# Editing a nanobody against a Corynebacterium YlxR family protein

The target was a YlxR family protein from Corynebacterium, or possibly one domain of it.

Target sequence: MTQSNAAHTPQRMCIASRRLFPASELLRVVVDPADASRIIADPAAVLPGRGAWIQPSLAHYELACKRRSFARALRVSASVDTQPVRTYIASLGEPNGSPHSQCEQRDDTEGRFEH

Starting nanobody sequence: DVQLVESGGGLVQPGGSLRLSCAASGRTSSIHLMGWFRQAPGKEREFIGAIILADGYTYYALSEKGRFTISRDNSKNTLYLQMNSLRPEDTAVYYCAAVRWNRELGRYFTYWGQGTLVTVSS

Co-folded model of the target and the binder:
Amino acid sequence: MTQSNAAHTPQRMCIASRRLFPASELLRVVVDPADASRIIADPAAVLPGRGAWIQPSLAHYELACKRRSFARALRVSASVDTQPVRTYIASLGEPNGSPHSQCEQRDDTEGRFEH
Amino acid sequence: DVQLVESGGGLVQPGGSLRLSCAASGRTSSIHLMGWFRQAPGKEREFIGAIILADGYTYYALSEKGRFTISRDNSKNTLYLQMNSLRPEDTAVYYCAAVRWNRELGRYFTYWGQGTLVTVSS
């Protein structure tokens, strides 16, 4: 049984683009309740705790990594493991890109500044 | 359309075990998450756990750690819930759910089965 959401879908902000979308068009992500060092996909939007929402594309995933949007939105360390989210997004029917995308890029001296 | 059919419910004594099954049919190729929920009489539907089909990552509601295990058989599009050390408060209708991403419409759809009753009583 499929539920219609057209008239009552709440709006959420994508943490990558900072634009509003119906929640049904976004992926919710949360800190893994079993492992606070990583973030996981919550496509059914059922897990407890603070969530963040992102357009489910690899481009938006990489933008969120570049801007450290996952860590900021979820109030966790910038070293948090976001790979489970990438794996999920890639599985939505895209050919695999490079074998590995590193969200936890080296956080060297260059990251000191800018709003 | 996706159709989900749960089976394996029944009466079991406290401390016992039971394995539930959920068979998926229809447009199953775009399902990327399957999960289990339950609803006890007079209560809201409660999340139990889910598996992400792409990599097999499985996660559970905190209240169910250690007693329940989710697994699947890819060749049969079947999801399982193994329940151990059952207690009377586990009495509920157990539901299977599937989440599909529709690329053309750019949105998620959620499908539910009809449920299977589990009664834990001596």
């Amino acid at each position: 049984m499929t539920q219609s959401n057209a008239a009552h879908t709440p709006q959420r902000m994508c943490i990558a683009s900072r634009r509003l979308f119906p929640a049904s068009e976004l992926l919710r992500v949360v800190v893994d309740p079993a492992d606070a060092s990583r973030i996981i996909a919550d496509p059914a939007a059922v897990l407890p705790g603070r969530g963040a929402w992102i357009q489910p594309s690899l481009a938006h995933y990489e933008l969120a990594c570049k801007r450290r949007s996952f860590a900021r939105a979820l109030r966790v360390s910038a070293s948090v493991d976001t790979q489970p989210v990438r794996t999920y997004i890639a599985s939505l029917g895209e050919p695999n890109g490079s074998p590995h995308s590193q969200c936890e890029q080296r956080d060297d001296t260059e990251g000191r500044f800018e709003h | 359309d996706v159709q989900l059919v749960e089976s394996g419910g029944g009466l079991v004594q406290p401390g016992g075990s039971l394995r539930l099954s959920c068979a998926a049919s229809g447009r199953t190729s775009s399902i990327h998450l399957m999960g289990w929920f339950r609803q006890a009489p007079g209560k809201e539907r409660e999340f139990i756990g889910a598996i992400i089909l792409a990599d097999g990552y499985t996660y559970y509601a905190l209240s169910e750690k250690g007693r329940f295990t989710i697994s699947r058989d890819n060749s049969k599009n079947t999801l399982y819930l193994q329940m151990n050390s059952l207690r009377p408060e586990d009495t509920a209708v157990y539901y299977c759910a599937a989440v599909r991403w529709n690329r053309e419409l750019g949105r998620y759809f959620t499908y539910w089965g009809q449920g299977t009753l589990v009664t834990v009583s001596s």

All structures, and every judgment that an edit strengthened, weakened or maintained binding, were computed rather than measured.

## L33T and Y108W

The first mutant combined L33T in CDR1 with Y108W in CDR3, and predicted binding was improved over the starting design. Binder Leu33 had rested against target Pro43. Threonine kept that contact and added a hydrogen bond to target Tyr88.

Binder Tyr108 had shared a backbone hydrogen bond with target Ser24 and lain against target Leu26, Leu27 and Pro43. Tryptophan preserved the bond, made another to the backbone of Leu26, and spread across target Ser24, Leu27, Pro43, Tyr88 and Leu92. Its broad indole, which carries a hydrogen bond donor, seemed suited to this largely hydrophobic patch. Binder Arg107 meanwhile lost contact with target Ser24 and Glu25. Neither edit could be credited alone, and both were carried forward in the current lead.

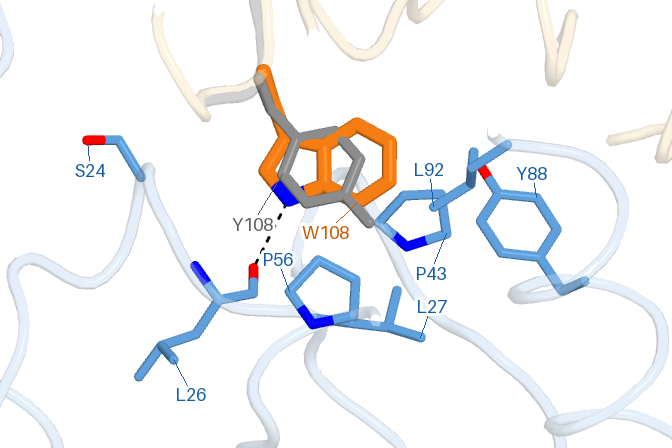
Y108W beside target Ser24, Leu26, Leu27, Pro43, Tyr88 and Leu92, with the old side chain gray, the new one orange and target residues blue. These views use one predicted model apiece and draw its polar contacts as dashes; a bond that most other predictions lack is treated as absent in the text.

## W101E

W101E, in CDR3, was predicted to be very harmful. Binder Trp101 had touched target Glu25, Pro56 and Leu92, whereas the mutant could not be placed reliably on the target. Glutamate probably failed to cover the nonpolar proline and leucine, and it may also have been repelled by Glu25. The current lead kept Trp101.

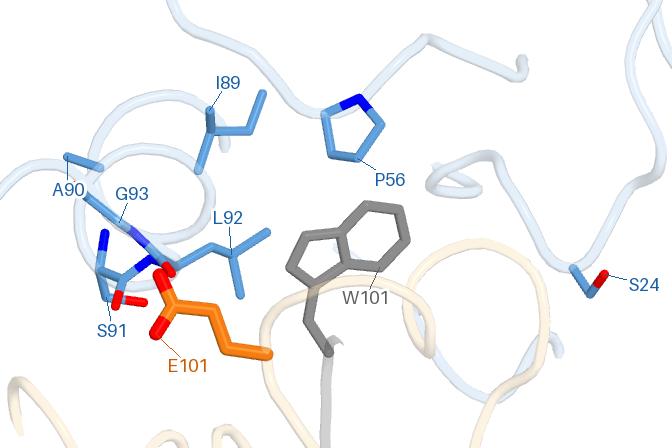
W101E, with the mutant superimposed on the earlier design's pose, near target Pro56, Leu92 and Gly93.

## A54V

Predicted affinity was higher with A54V in CDR2. Binder Ala54 had only grazed target Ser91, but valine reached both Thr87 and Ser91 on a target helix. Its branched side chain plausibly filled space that alanine had left open. Binder Tyr57 also gained packing against target Asp32. This mutant became the current lead.

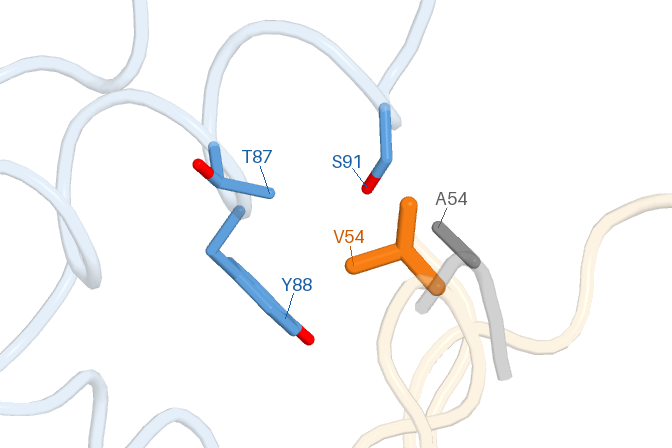
A54V beside target Thr87, Tyr88 and Ser91.

## G106L

G106L, in CDR3, left predicted binding essentially unchanged. Glycine and leucine alike made only glancing contact with target Ser24 and Glu25, so the added hydrophobic side chain apparently found little to bury itself against. The edit was not retained.

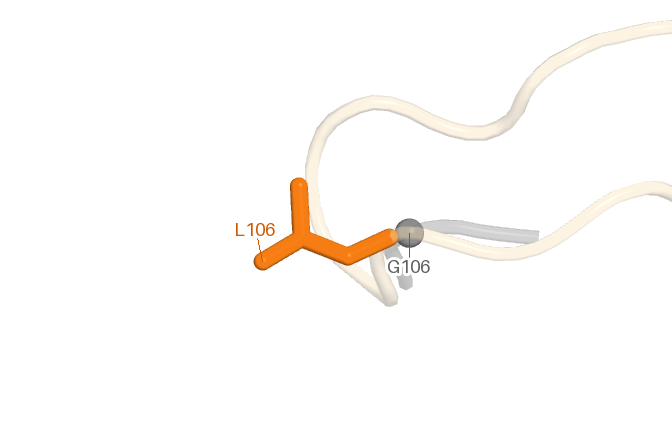
G106L, with no target residue near enough to be drawn.

## H32N

The CDR1 edit H32N was expected to enhance affinity. Binder His32 had sat against target Tyr88 and Leu92, and asparagine touched the same pair. The smaller amide may have fitted this helical surface more comfortably, although the contacts themselves did not explain the gain. Asn32 joined Thr33, Val54 and Trp108 in the current lead.

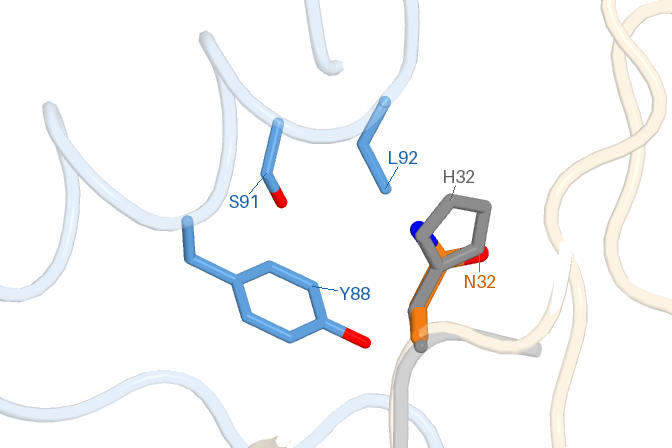
H32N beside target Tyr88, Ser91 and Leu92.

## T33L and R107N

Together, T33L in CDR1 and R107N in CDR3 greatly reduced predicted binding. Restoring leucine at binder position 33 preserved contact with target Pro43 but removed the hydrogen bond to target Tyr88. Binder Arg107, which in the current lead again leaned on target Ser24, gave way to a shorter asparagine that scarcely reached target Ser24 or Glu25. Either loss could have mattered, and both edits were discarded.

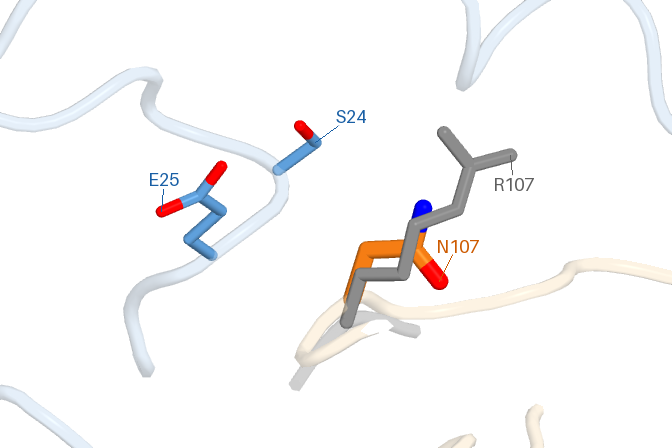
R107N beside target Ser24 and Glu25.

## N32T and R107M

The mutant carrying N32T and R107M had much lower predicted affinity than the current lead. Binder Thr32 stayed against target Tyr88 and Leu92 and formed a hydrogen bond to Tyr88, while binder Thr33 lost its own bond to that residue. Methionine at position 107 exchanged arginine's packing against target Ser24 for marginal contact with target Ala6, Ser24 and Glu25.

Elsewhere, binder Trp108 gained packing against target Leu26, and binder Tyr59 lost touch with target Ile40. This comparison could not divide the penalty between the edits, and neither was kept.

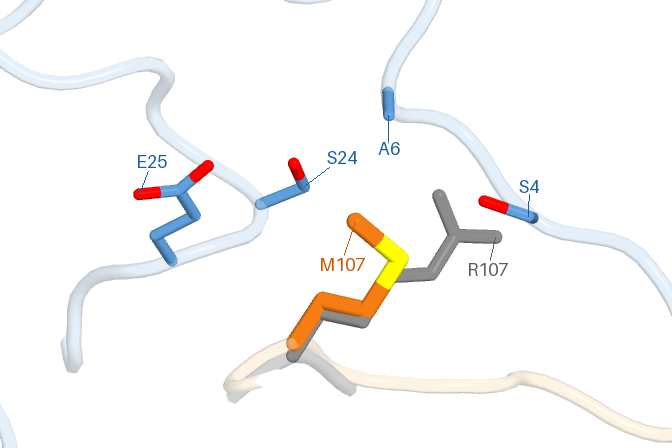
R107M beside target Ser4, Ala6, Ser24 and Glu25.

## T33I and Y57I

Pairing T33I in CDR1 with Y57I in CDR2 was predicted to be strongly harmful. Binder Ile33 still met target Pro43 but, lacking a hydroxyl, made no hydrogen bond to target Tyr88. Binder Tyr57 had hydrogen bonded to target Asp32 and packed against both Asp32 and Ile40, whereas isoleucine merely brushed target Arg38. Binder Val54 also lost contact with target Thr87.

Each edit replaced a hydrogen bonding side chain with pure hydrocarbon. That was a plausible cause of the decline, though their separate costs remained unknown. The current lead was retained.

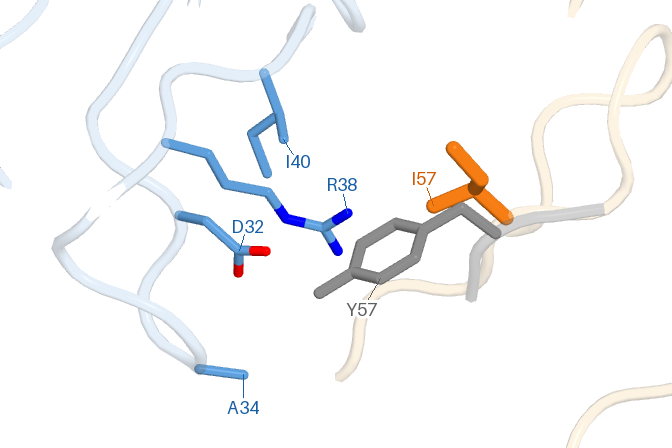
Y57I beside target Asp32, Ala34, Arg38 and Ile40.

## N32F

N32F was expected to reduce affinity. Phenylalanine kept asparagine's contacts with target Tyr88 and Leu92 and added target Ser91, while binder Arg103 in CDR3 lost contact with target Gly93. Touching more of the helix therefore brought no benefit, perhaps because the ring altered how the loops sat against it. Asn32 stayed.

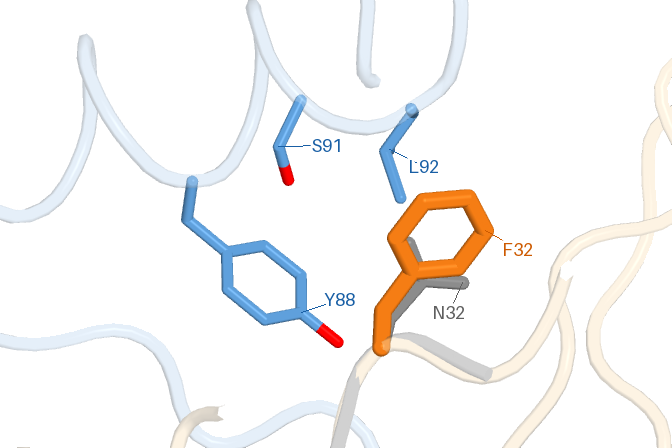
N32F beside target Tyr88, Ser91 and Leu92.

## W108P

With W108P, predicted binding was sharply reduced. Binder Trp108 had hydrogen bonded to the target backbone at Ser24 and Leu26 and covered the adjoining hydrophobic patch, but proline held no stable contact with the target. The nanobody shifted position, separating binder Thr33 from target Pro43 and binder Trp101 from target Glu25.

Proline lacks both the large ring system and a backbone NH, and it restricts loop geometry, so it probably disrupted side chain and backbone interactions together. The edit was rejected.

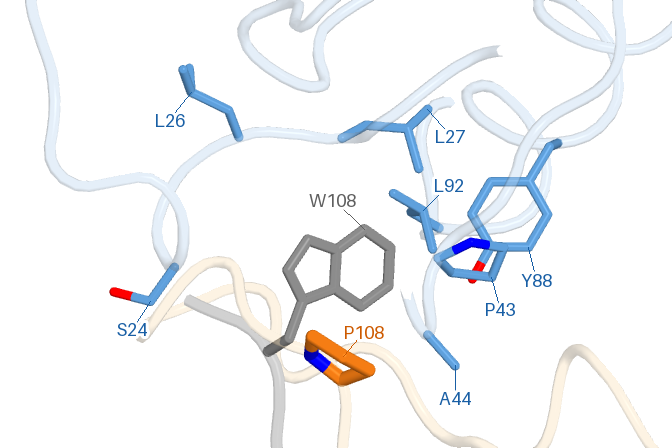
W108P among target Ser24, Leu26, Leu27, Pro43, Ala44, Tyr88 and Leu92.

## N32T

On its own, N32T gave much lower predicted affinity. Like asparagine, threonine lay against target Tyr88 and Leu92, and it added a hydrogen bond to Tyr88. Binder Tyr59 again lost contact with target Ile40.

Threonine's branching close to the backbone may have been awkward here, but the contacts did not readily account for so large a penalty. The result did show that N32T could do severe damage without R107M. The current lead kept Asn32.

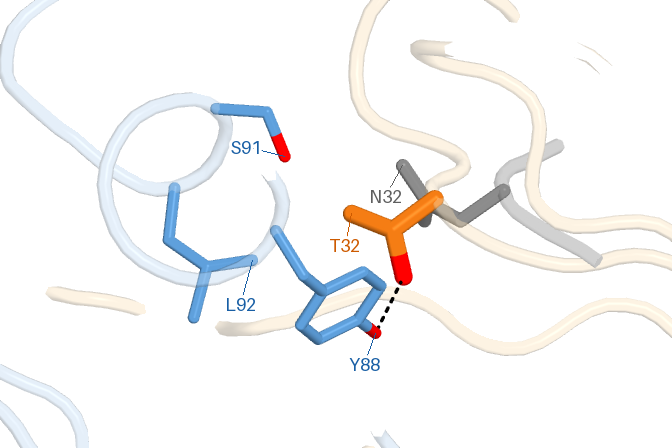
N32T beside target Tyr88, Ser91 and Leu92.

## W108L

W108L was predicted to be very harmful. Leucine preserved the backbone hydrogen bond with target Ser24 but lost the bond to target Leu26 and all of tryptophan's packing. Packing also disappeared between binder Tyr57 and target Asp32, binder Trp101 and target Glu25, and binder Arg103 and target Gly93. Hydrophobicity alone appeared insufficient, since leucine was probably too small to span the patch. Trp108 was retained.

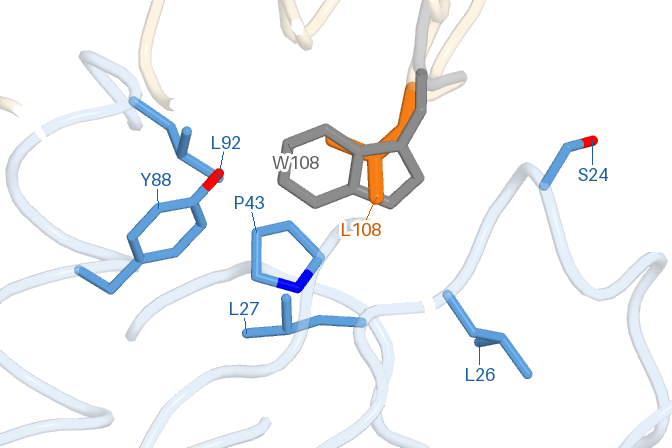
W108L among target Ser24, Leu26, Leu27, Pro43, Tyr88 and Leu92.

## W108Y

The reversion W108Y reduced predicted binding, though less severely than proline or leucine had. Tyrosine kept the backbone bond with target Ser24, rested on target Leu26, Leu27 and Pro43, and hydrogen bonded to target Tyr88. It lacked tryptophan's bond to the Leu26 backbone and its packing against target Ser24, Tyr88 and Leu92. Binder Thr33 also lost its bond to Tyr88.

A single aromatic ring thus seemed a partial substitute for the indole. By isolating position 108, this mutant supported a contribution from Y108W to the initial gain, and tryptophan remained in the current lead.

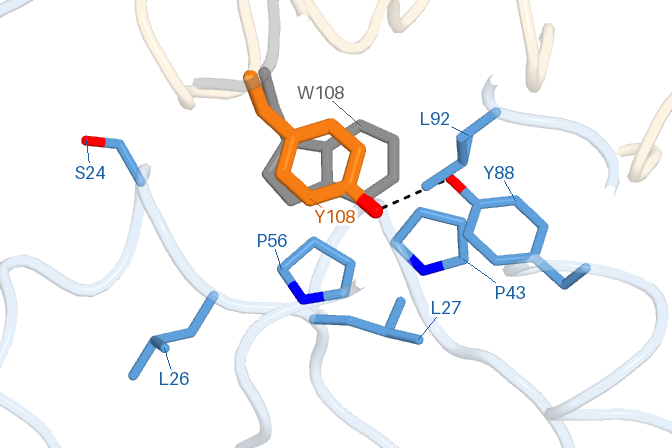
W108Y among target Ser24, Leu26, Leu27, Pro43, Pro56, Tyr88 and Leu92.

## Y59N

With Y59N in CDR2, predicted affinity was lower. In the current lead, binder Tyr59 bridged target Ile40 and Leu47, whereas asparagine reached only Leu47. A short polar amide was presumably a poorer cover for these two aliphatic side chains than an aromatic ring. The edit was set aside.

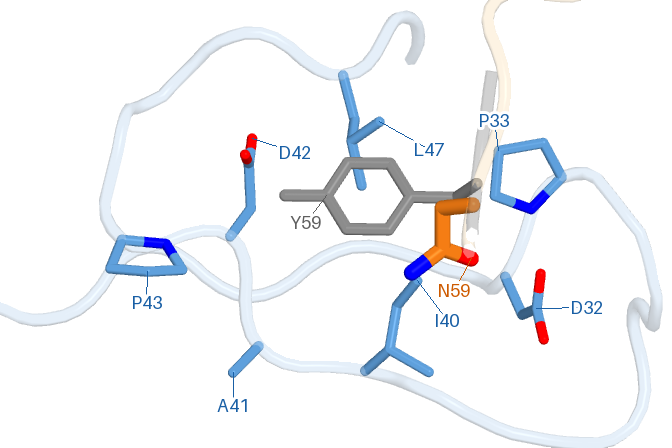
Y59N near target Asp32, Ile40, Asp42, Pro43 and Leu47.

## N32W

N32W greatly reduced predicted binding. Tryptophan kept asparagine's contacts with target Tyr88 and Leu92 and also reached target Ser91, but binder Tyr59 came away from target Ile40. Histidine, phenylalanine and tryptophan had now all fared worse than asparagine, which suggested that bulky rings were poorly accommodated here. The current lead kept Asn32.

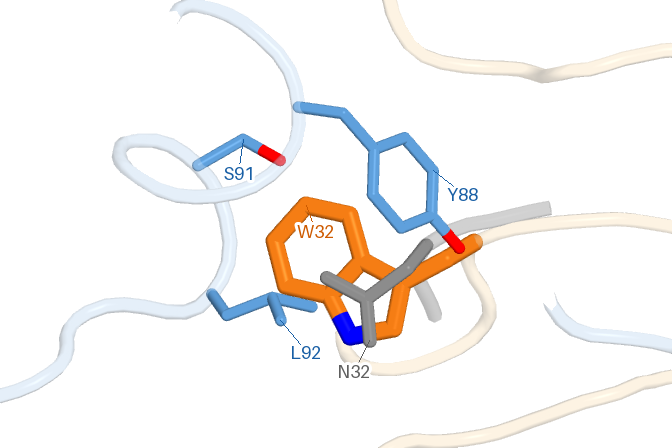
N32W beside target Tyr88, Ser91 and Leu92.

## Y59N and R107Y

Combining Y59N with R107Y was expected to reduce affinity greatly. Binder Asn59 again kept target Leu47 and lost target Ile40. Tyrosine at binder position 107 lay against target Glu25 instead of Ser24, and binder Arg103 gained a hydrogen bond to the backbone of target Gly93.

Because Y59N alone had cost less, R107Y probably added to the penalty, possibly by removing a positive charge near Glu25. Neither edit was adopted.

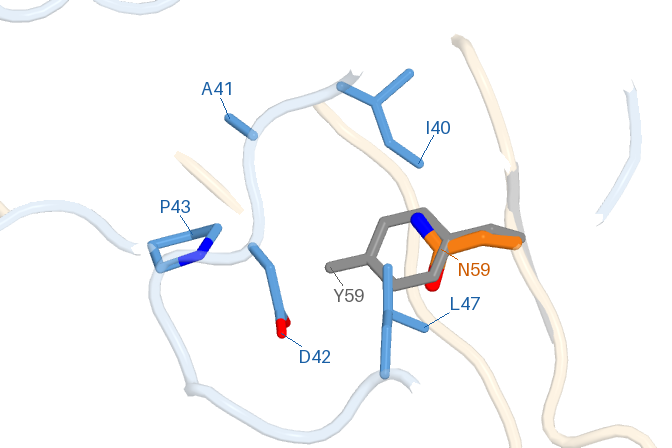
Y59N near target Ile40, Ala41, Asp42, Pro43 and Leu47.

## H32N, L33T, A54V and Y108W together

The best design overall carried H32N, L33T, A54V and Y108W. Its predicted affinity was much higher than that of the starting nanobody, and its interface was modelled with confidence.

Final nanobody sequence: DVQLVESGGGLVQPGGSLRLSCAASGRTSSINTMGWFRQAPGKEREFIGAIILVDGYTYYALSEKGRFTISRDNSKNTLYLQMNSLRPEDTAVYYCAAVRWNRELGRWFTYWGQGTLVTVSS

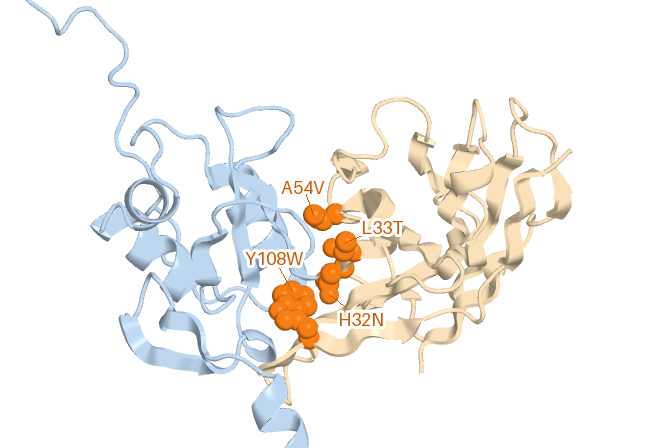
The final complex, with the target pale blue, the binder pale orange and the side chains that differ from the start as orange spheres.

## What the predictions favored

The predictions favored two CDR3 tryptophans as anchors. Binder Trp108 covered target Leu27, Pro43, Tyr88 and Leu92 and hydrogen bonded to the target backbone, while binder Trp101 lay against target Glu25, Pro56 and Leu92. Along the target helix, compact side chains did best: asparagine at binder position 32, threonine at 33 with its bond to target Tyr88, and valine at 54. Aromatic binder residues Tyr57 and Tyr59 together covered target Asp32, Ile40 and Leu47, and arginine was preferred at binder position 107. The evidence for positions 33, 57 and 107 came only from paired edits.

The predictions argued against smaller residues at binder position 108, glutamate at 101, aromatic rings or threonine at 32, and a short amide at 59. Less directly, they disfavored removing the hydroxyls at 33 and 57 or the positive charge at 107.